# A helical minibinder against a carboxypeptidase regulatory-like domain

The starting design was an 81-residue minibinder that rested two helices against a carboxypeptidase regulatory-like domain-containing protein from Blastopirellula. All structures and binding effects described here came from computer models and were not measured.

Target sequence: MKTFLLTAAVLLTAVGCGSGDPNQIPVRGSVSYQGQPIDDGFVRFVPSPGVNAPVRVAQIIDGSYELEGRFALSPGAYKIEIEGFEGEDMPLSEPGQVVEQRRQILPAQYNAKSKIDPLTVSQGDSPRELDFELN

Starting binder: SYSEKIEIVEKMMETLKKIKNTILYVLYQLYLKYKNKDKEKAAEIAAAMKDVTKLYLTMKLFLLNIYESLKNKKRQAEAAQ

Modelled complex:
Amino acid sequence: MKTFLLTAAVLLTAVGCGSGDPNQIPVRGSVSYQGQPIDDGFVRFVPSPGVNAPVRVAQIIDGSYELEGRFALSPGAYKIEIEGFEGEDMPLSEPGQVVEQRRQILPAQYNAKSKIDPLTVSQGDSPRELDFELN
Amino acid sequence: SYSEKIEIVEKMMETLKKIKNTILYVLYQLYLKYKNKDKEKAAEIAAAMKDVTKLYLTMKLFLLNIYESLKNKKRQAEAAQ
């Protein structure tokens, strides 16, 4: 009995500790393009018109992204934009100059002209798992 | 004004990029100097280049969150007029 109650309390605490604030909804997930994880990129959450919330940008690292703590989403509807990159800029020839070898690999339908389904989060929502399998 | 704040953040991001590129250029020239002469030294320099890149991306991400939020606030303010 005590072990079950302690386990239940720990599980409830663990679920609550990740969010804490009902106006801060964490979001995390994976991002792949044509079956390959995106190692370098960004996921942008842009509040829809009329939503009083900041834009949130998460970095994609090794195919994963997350928004937590003070960078979690406020309640509202969001347009989603994803950028993915290959290569890295090389500092060549002159200080402060670079050869741009880092290039966008995702079609405009995932970023500038995003057709990704929007996300709506509500006050008090549990942390969201949201994976993107782009093709 | 939102436009003034946006311009400031744009300048901060451009300055940060120039600083990062300058440091990486110097480290890369040092890496080339040692890569066939002292593999342990070359590995240390490559690790330093990774650390500089990670710091740059962390700082850039912070500025990008501010920048994109300011642009969106400006867009919302213009739509309300």

Helix 1 met a target loop, with binder N21 against G96 and V98, and binder Y25 against L92, S93 and P95. Helix 2 crossed a target strand, where binder L61 covered F42, V57 and Q59. Farther along, binder N65, S69 and Q76 hydrogen-bonded to the target backbone at V57, V55 and V51, respectively. Each round modified the template, meaning the best design so far.

## The P95 loop and the margins of the interface

Round 1 introduced Y25L in helix 1, which was predicted to be tolerated. Leucine kept the contact with target P95 and exchanged L92 and S93 for P91, while binder L61 lost target Q59. This proline-rich loop apparently accepted either an aliphatic or an aromatic partner. The starting design remained the template.

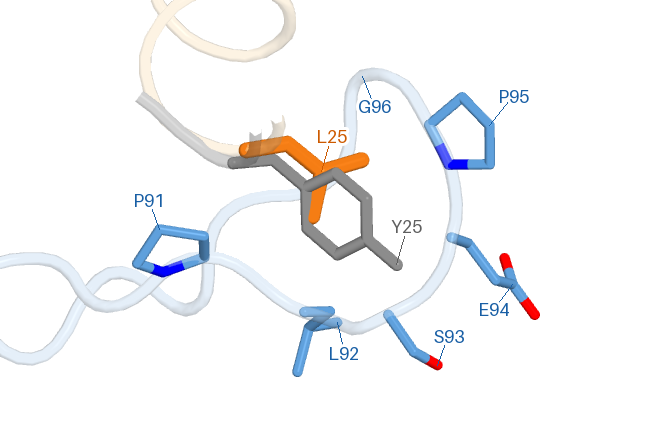
Y25L is shown beside target P91 to G96, with the old side chain gray, the new one orange and target residues blue. Throughout, dashed lines are the polar contacts of just the one model drawn; a bond that most other predictions lack is treated as absent in the text.

With T53S in round 2, predicted binding was essentially unchanged. Neither side chain at this helix 2 position touched the target consistently, so the missing methyl group had no direct role there. Binder Y25 lost target L92, and serine was not adopted.

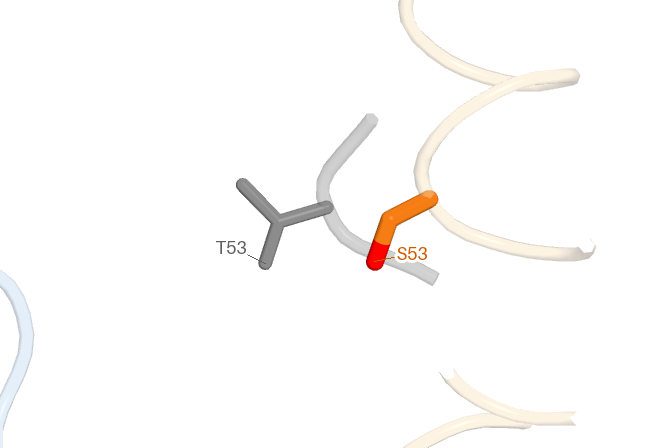
T53S is shown with no target residue near enough to draw.

Round 3 tested L64I, and predicted affinity stayed about level. Leucine had only grazed target V57, whereas isoleucine settled against it. The closer hydrophobic contact brought no evident benefit, and the template kept leucine.

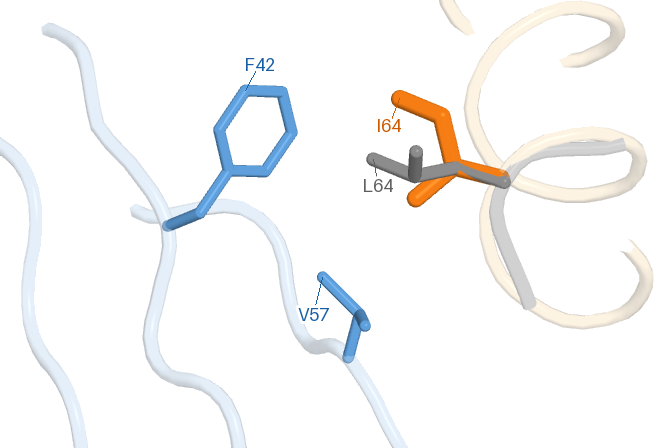
L64I is shown with target F42 and V57.

I19T, in round 4, also left computed binding much as it was. This helix 1 position had no lasting target contact before or after, which probably explains its indifference to a smaller, more polar residue. The substitution was set aside.

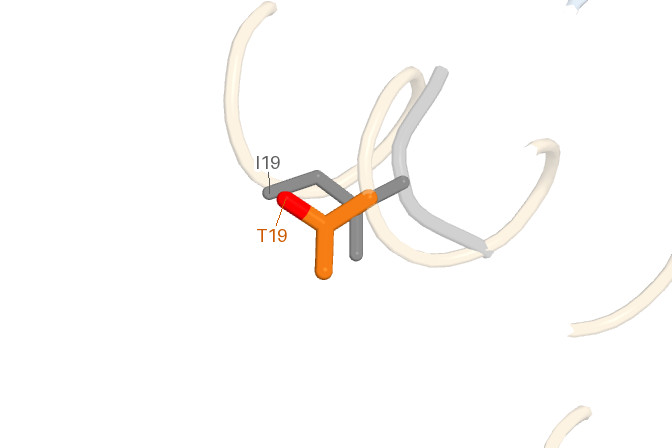
I19T is shown without target residues, as none lies close by.

## The V57 strand and its surrounding loops

In round 5, N65Y was predicted to be severely damaging. The binder's asparagine had lain against target V57 and hydrogen-bonded to its backbone, but with tyrosine the binder could not be placed reliably. A bulky ring probably could not fit where the small amide met the strand. The template was retained.

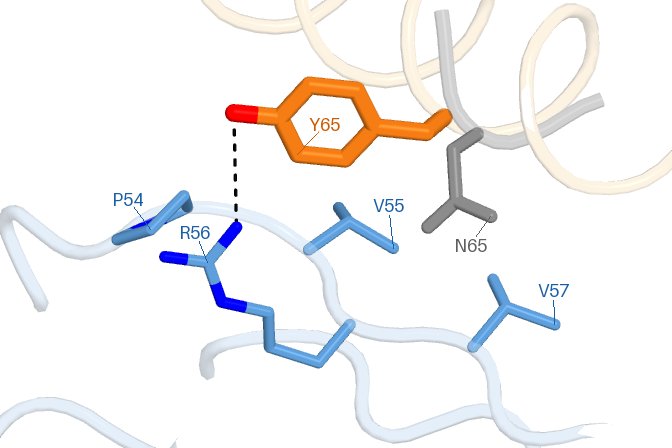
N65Y is shown with target P54, V55, R56 and V57.

Round 6 combined N65V and S69Y, and predicted binding was far weaker. Both original side chains had bonded to the target backbone, at V57 and V55, and no dependable binding arrangement emerged without them. Valine cannot form a side-chain hydrogen bond, but this pair alone could not show which substitution was responsible. Both were discarded.

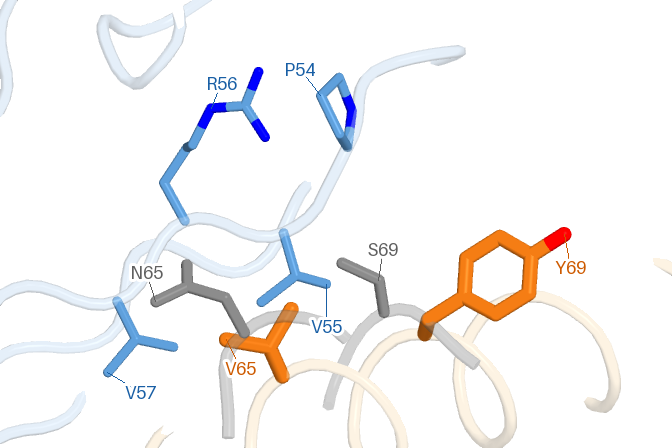
N65V and S69Y are shown beside target P54 to V57.

Y28W in round 7 made little difference to predicted affinity. The helix 1 tyrosine had brushed target M90, while tryptophan found no regular partner, and binder Y25 lost target L92. The larger ring thus added no contact and was not kept.

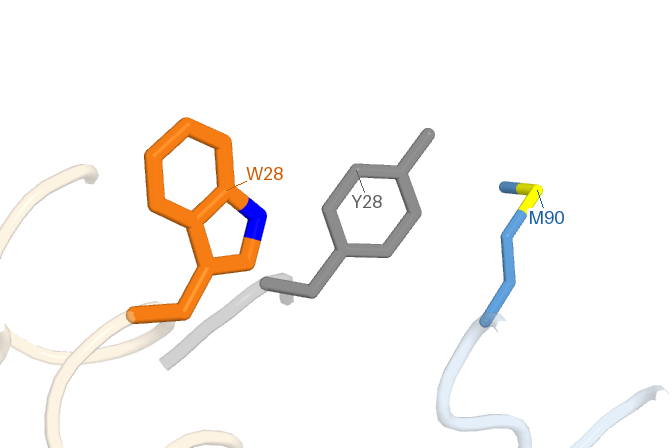
Y28W is shown with target M90.

Round 8 took S69Y alone, which was predicted to be tolerated. Serine's contact with target P54 and its bond to the V55 backbone gave way to glancing contacts with P54, R56 and R70. The binder shifted, bringing its M49, K50 and T58 to target P91, E88 and Q59, respectively. It lost contacts with target L92 and F42, but its K60 also left the like-charged target R102. These changes may have offset one another, and the template stood. The result pointed to N65V as the likely source of the damage in round 6.

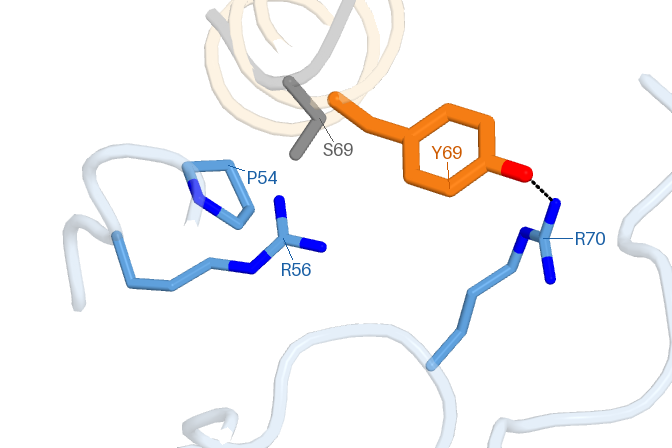
S69Y is shown with target P54, R56 and R70, with the old binder overlaid on the new pose.

Computed binding hardly moved with K18T in round 9. Neither residue at this helix 1 position engaged the target, so removing the charge broke no interface pairing. Binder L61 lost target F42 and Q59 without an evident penalty, and lysine was retained.

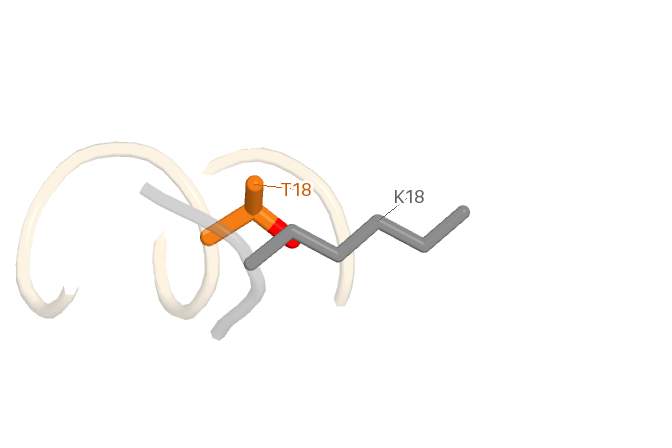
K18T is shown with no target residue in drawing range.

Round 10 brought T22L, with predicted binding about as strong as before. A faint contact with target G96 became an equally faint one with P95. Leucine seemed too peripheral to bury much hydrophobic surface, and it was not carried forward.

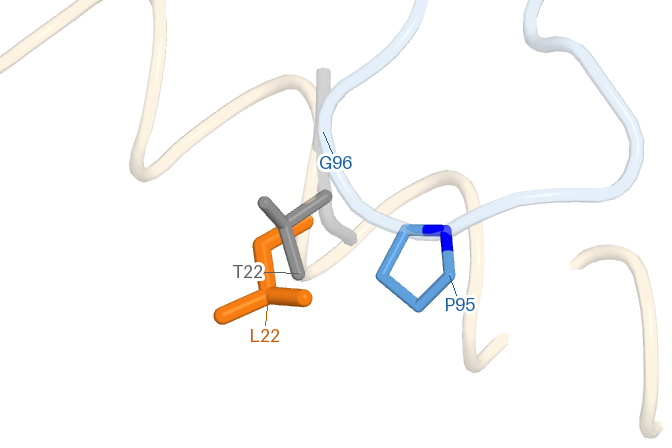
T22L is shown with target P95 and G96.

N72H, in round 11, was predicted to be neutral. Histidine preserved the asparagine's contact with target V55 and also reached P47. This end of helix 2 had room for a ring but gained nothing clear from it, so the template was unchanged.

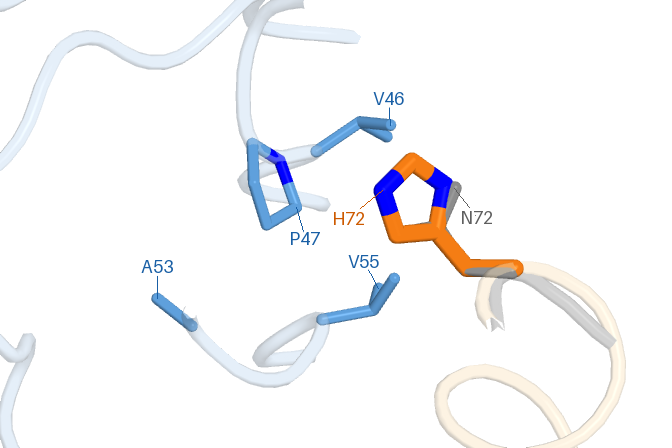
N72H is shown with target V46, P47, A53 and V55.

## Helix 2 along F42, R56 and F71

Computed binding went down with N65S in round 12. The asparagine's bond to the target V57 backbone gave way to an uncertain placement of the whole binder. Serine can hydrogen-bond but is shorter, suggesting that the site required the amide's reach and geometry as well as polarity. Asparagine stayed.

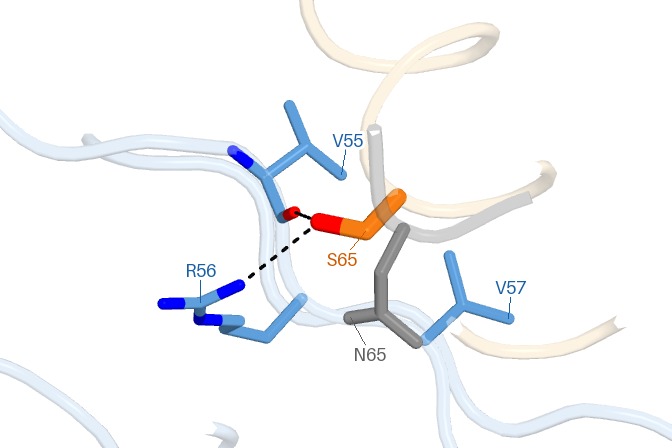
N65S is shown with target V55, R56 and V57.

Round 13 introduced S69I, which was predicted to be advantageous. Isoleucine gave up the bond to the target V55 backbone, kept P54, and added R56 and F71. The binder shifted so that its M49, I66 and N72 met target P91, F71 and A53, respectively. Binder L61 lost target F42, E68 lost target R44, and K60 moved away from target R102. Added nonpolar contact and reduced repulsion may have contributed, although a shift with tyrosine had yielded no gain. This design became the template.

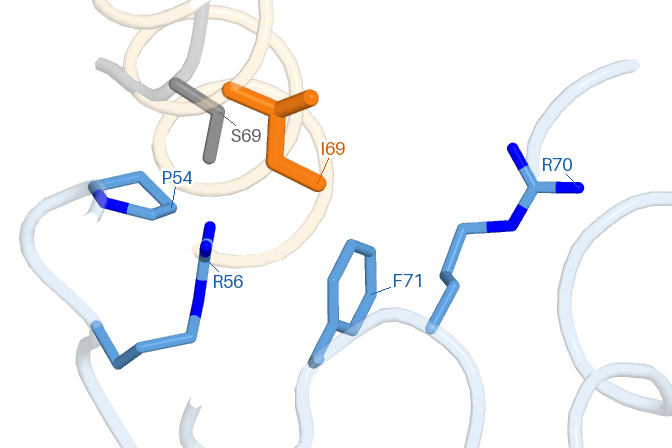
S69I is shown with target P54, R56, R70 and F71, with the old binder superimposed on the new pose.

With N65K in round 14, predicted affinity was far lower. In the new template, the asparagine still bonded to the target V57 backbone and also touched F71. Lysine left the binder without a credible placement, plausibly because a long, charged chain could not reproduce the amide's fit. It was rejected.

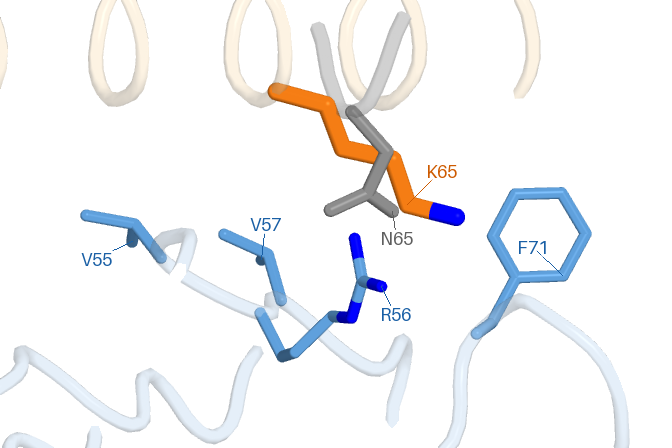
N65K is shown with target V55, R56, V57 and F71.

Round 15 tested F62L, and predicted binding was weaker. Phenylalanine had touched target L11, A14 and F71, whereas leucine retained only F71. The broad aromatic ring probably covered this hydrophobic surface more fully, and the template kept it.

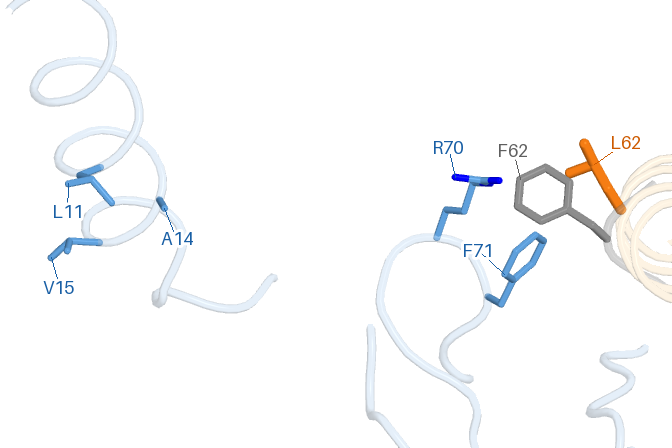
F62L is shown with target L11, A14, V15, R70 and F71.

K17T and L61H, paired in round 16, sent computed binding sharply down. Position 17 in helix 1 went from no regular contact to brushing target D89. At position 61, leucine's contacts with target V57 and Q59 were replaced by a histidine bond to the V57 backbone and contact with F71. The binder shifted, its Y28 and M49 losing target P91 and its I66 losing target F71. Binder E68 gained a salt bridge to target R44, but K60 again approached target R102. The lost packing and renewed repulsion may have outweighed the new bonds. Neither substitution was isolated, and neither was kept.

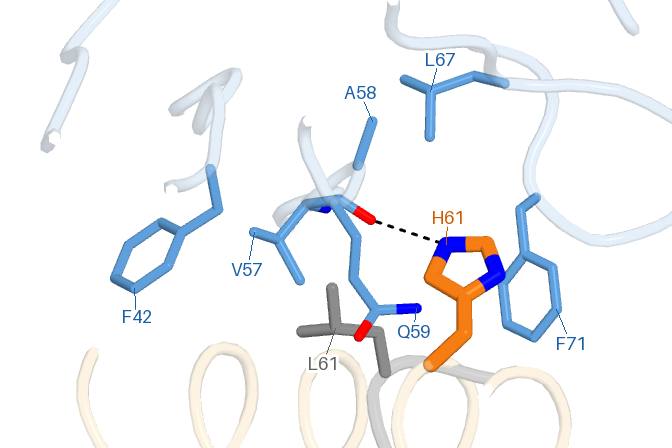
L61H is shown with target F42, V57, A58, Q59, L67 and F71.

Round 17 repeated L64I on the newer template, with no appreciable change in predicted affinity. This time both side chains only skimmed target V57, consistent with a minor role for the position. Leucine remained.

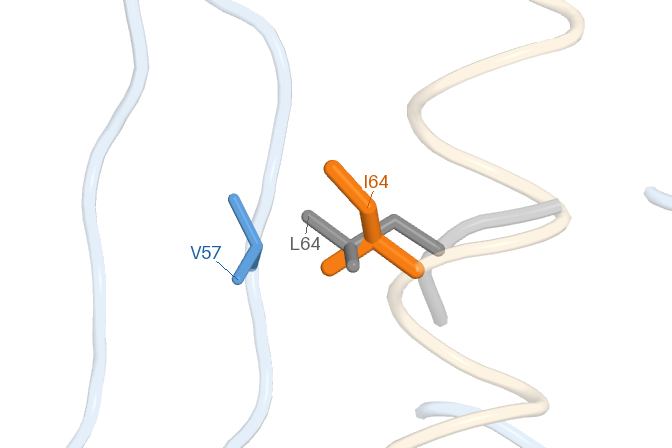
L64I is shown with target V57.

In round 18, K54R and L61Y together made predicted binding stronger. Lysine had scarcely reached target Q59, while arginine formed a salt bridge with target D62. Tyrosine preserved leucine's contacts with target V57 and Q59 and recovered F42. Either the charge pairing or the wider aromatic surface could have helped, and their contributions were not separated. Both entered the template.

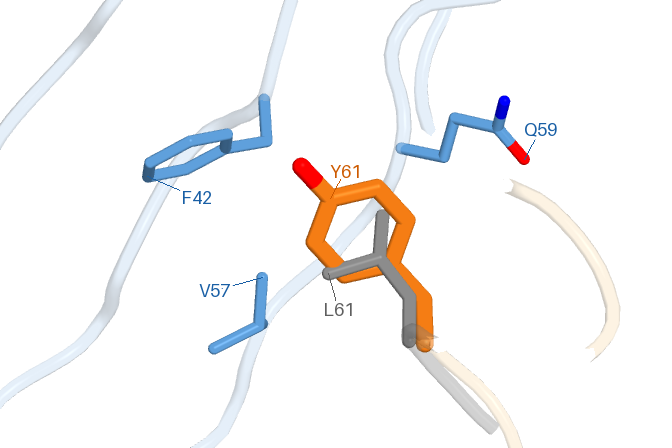
L61Y is shown with target F42, V57 and Q59.

Round 19 restored serine with I69S, and computed binding went up. Isoleucine's contacts with target P54, R56 and F71 were replaced by a hydrogen bond to R56, while binder N65 lost packing and a hydrogen bond with that arginine. Serine had previously bonded to the V55 backbone, so the preference at position 69 apparently depended on the pose and the other substitutions. The reversion was kept.

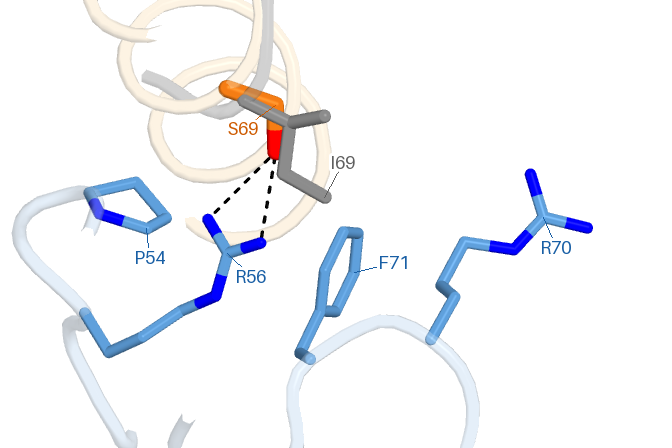
I69S is shown with target P54, R56, R70 and F71.

## The interface as a whole

The design from round 19 was the best overall. Its predicted affinity was far higher than that of the starting design, from which it differed only by K54R and L61Y.

Final binder: SYSEKIEIVEKMMETLKKIKNTILYVLYQLYLKYKNKDKEKAAEIAAAMKDVTRLYLTMKYFLLNIYESLKNKKRQAEAAQ

Its interface was modelled with confidence. Binder R54 now formed salt bridges with target D40 and E88, although it also lay near the like-charged R102.

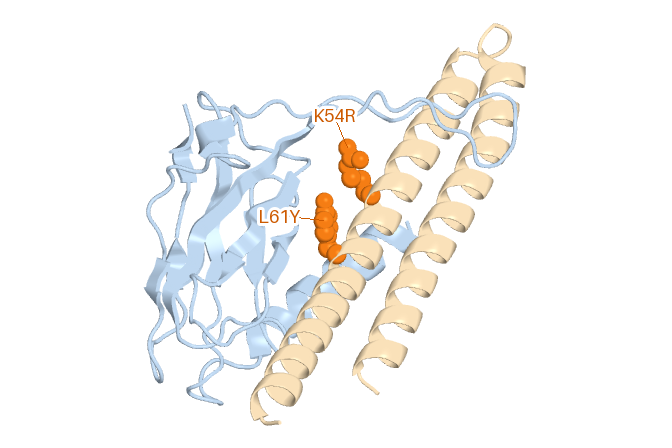
The final complex is shown with the target pale blue, the binder pale orange and side chains differing from the start as orange spheres.

The predictions favored a binder anchored by helix 2, above all through asparagine at position 65 bonding to the target V57 backbone. They favored phenylalanine at 62 against target F71 and, as a pair, tyrosine at 61 over target F42, V57 and Q59 with arginine at 54 near the target's acidic residues. With that pair present, position 69 preferred a small serine bonding to target R56. Binder Y25, Y28 and M49 covered the target loop from M90 to P95, where the helix 1 substitutions brought no predicted gain. The changes to avoid were replacing N65, shrinking F62 to leucine, and combining histidine at 61 with threonine at 17.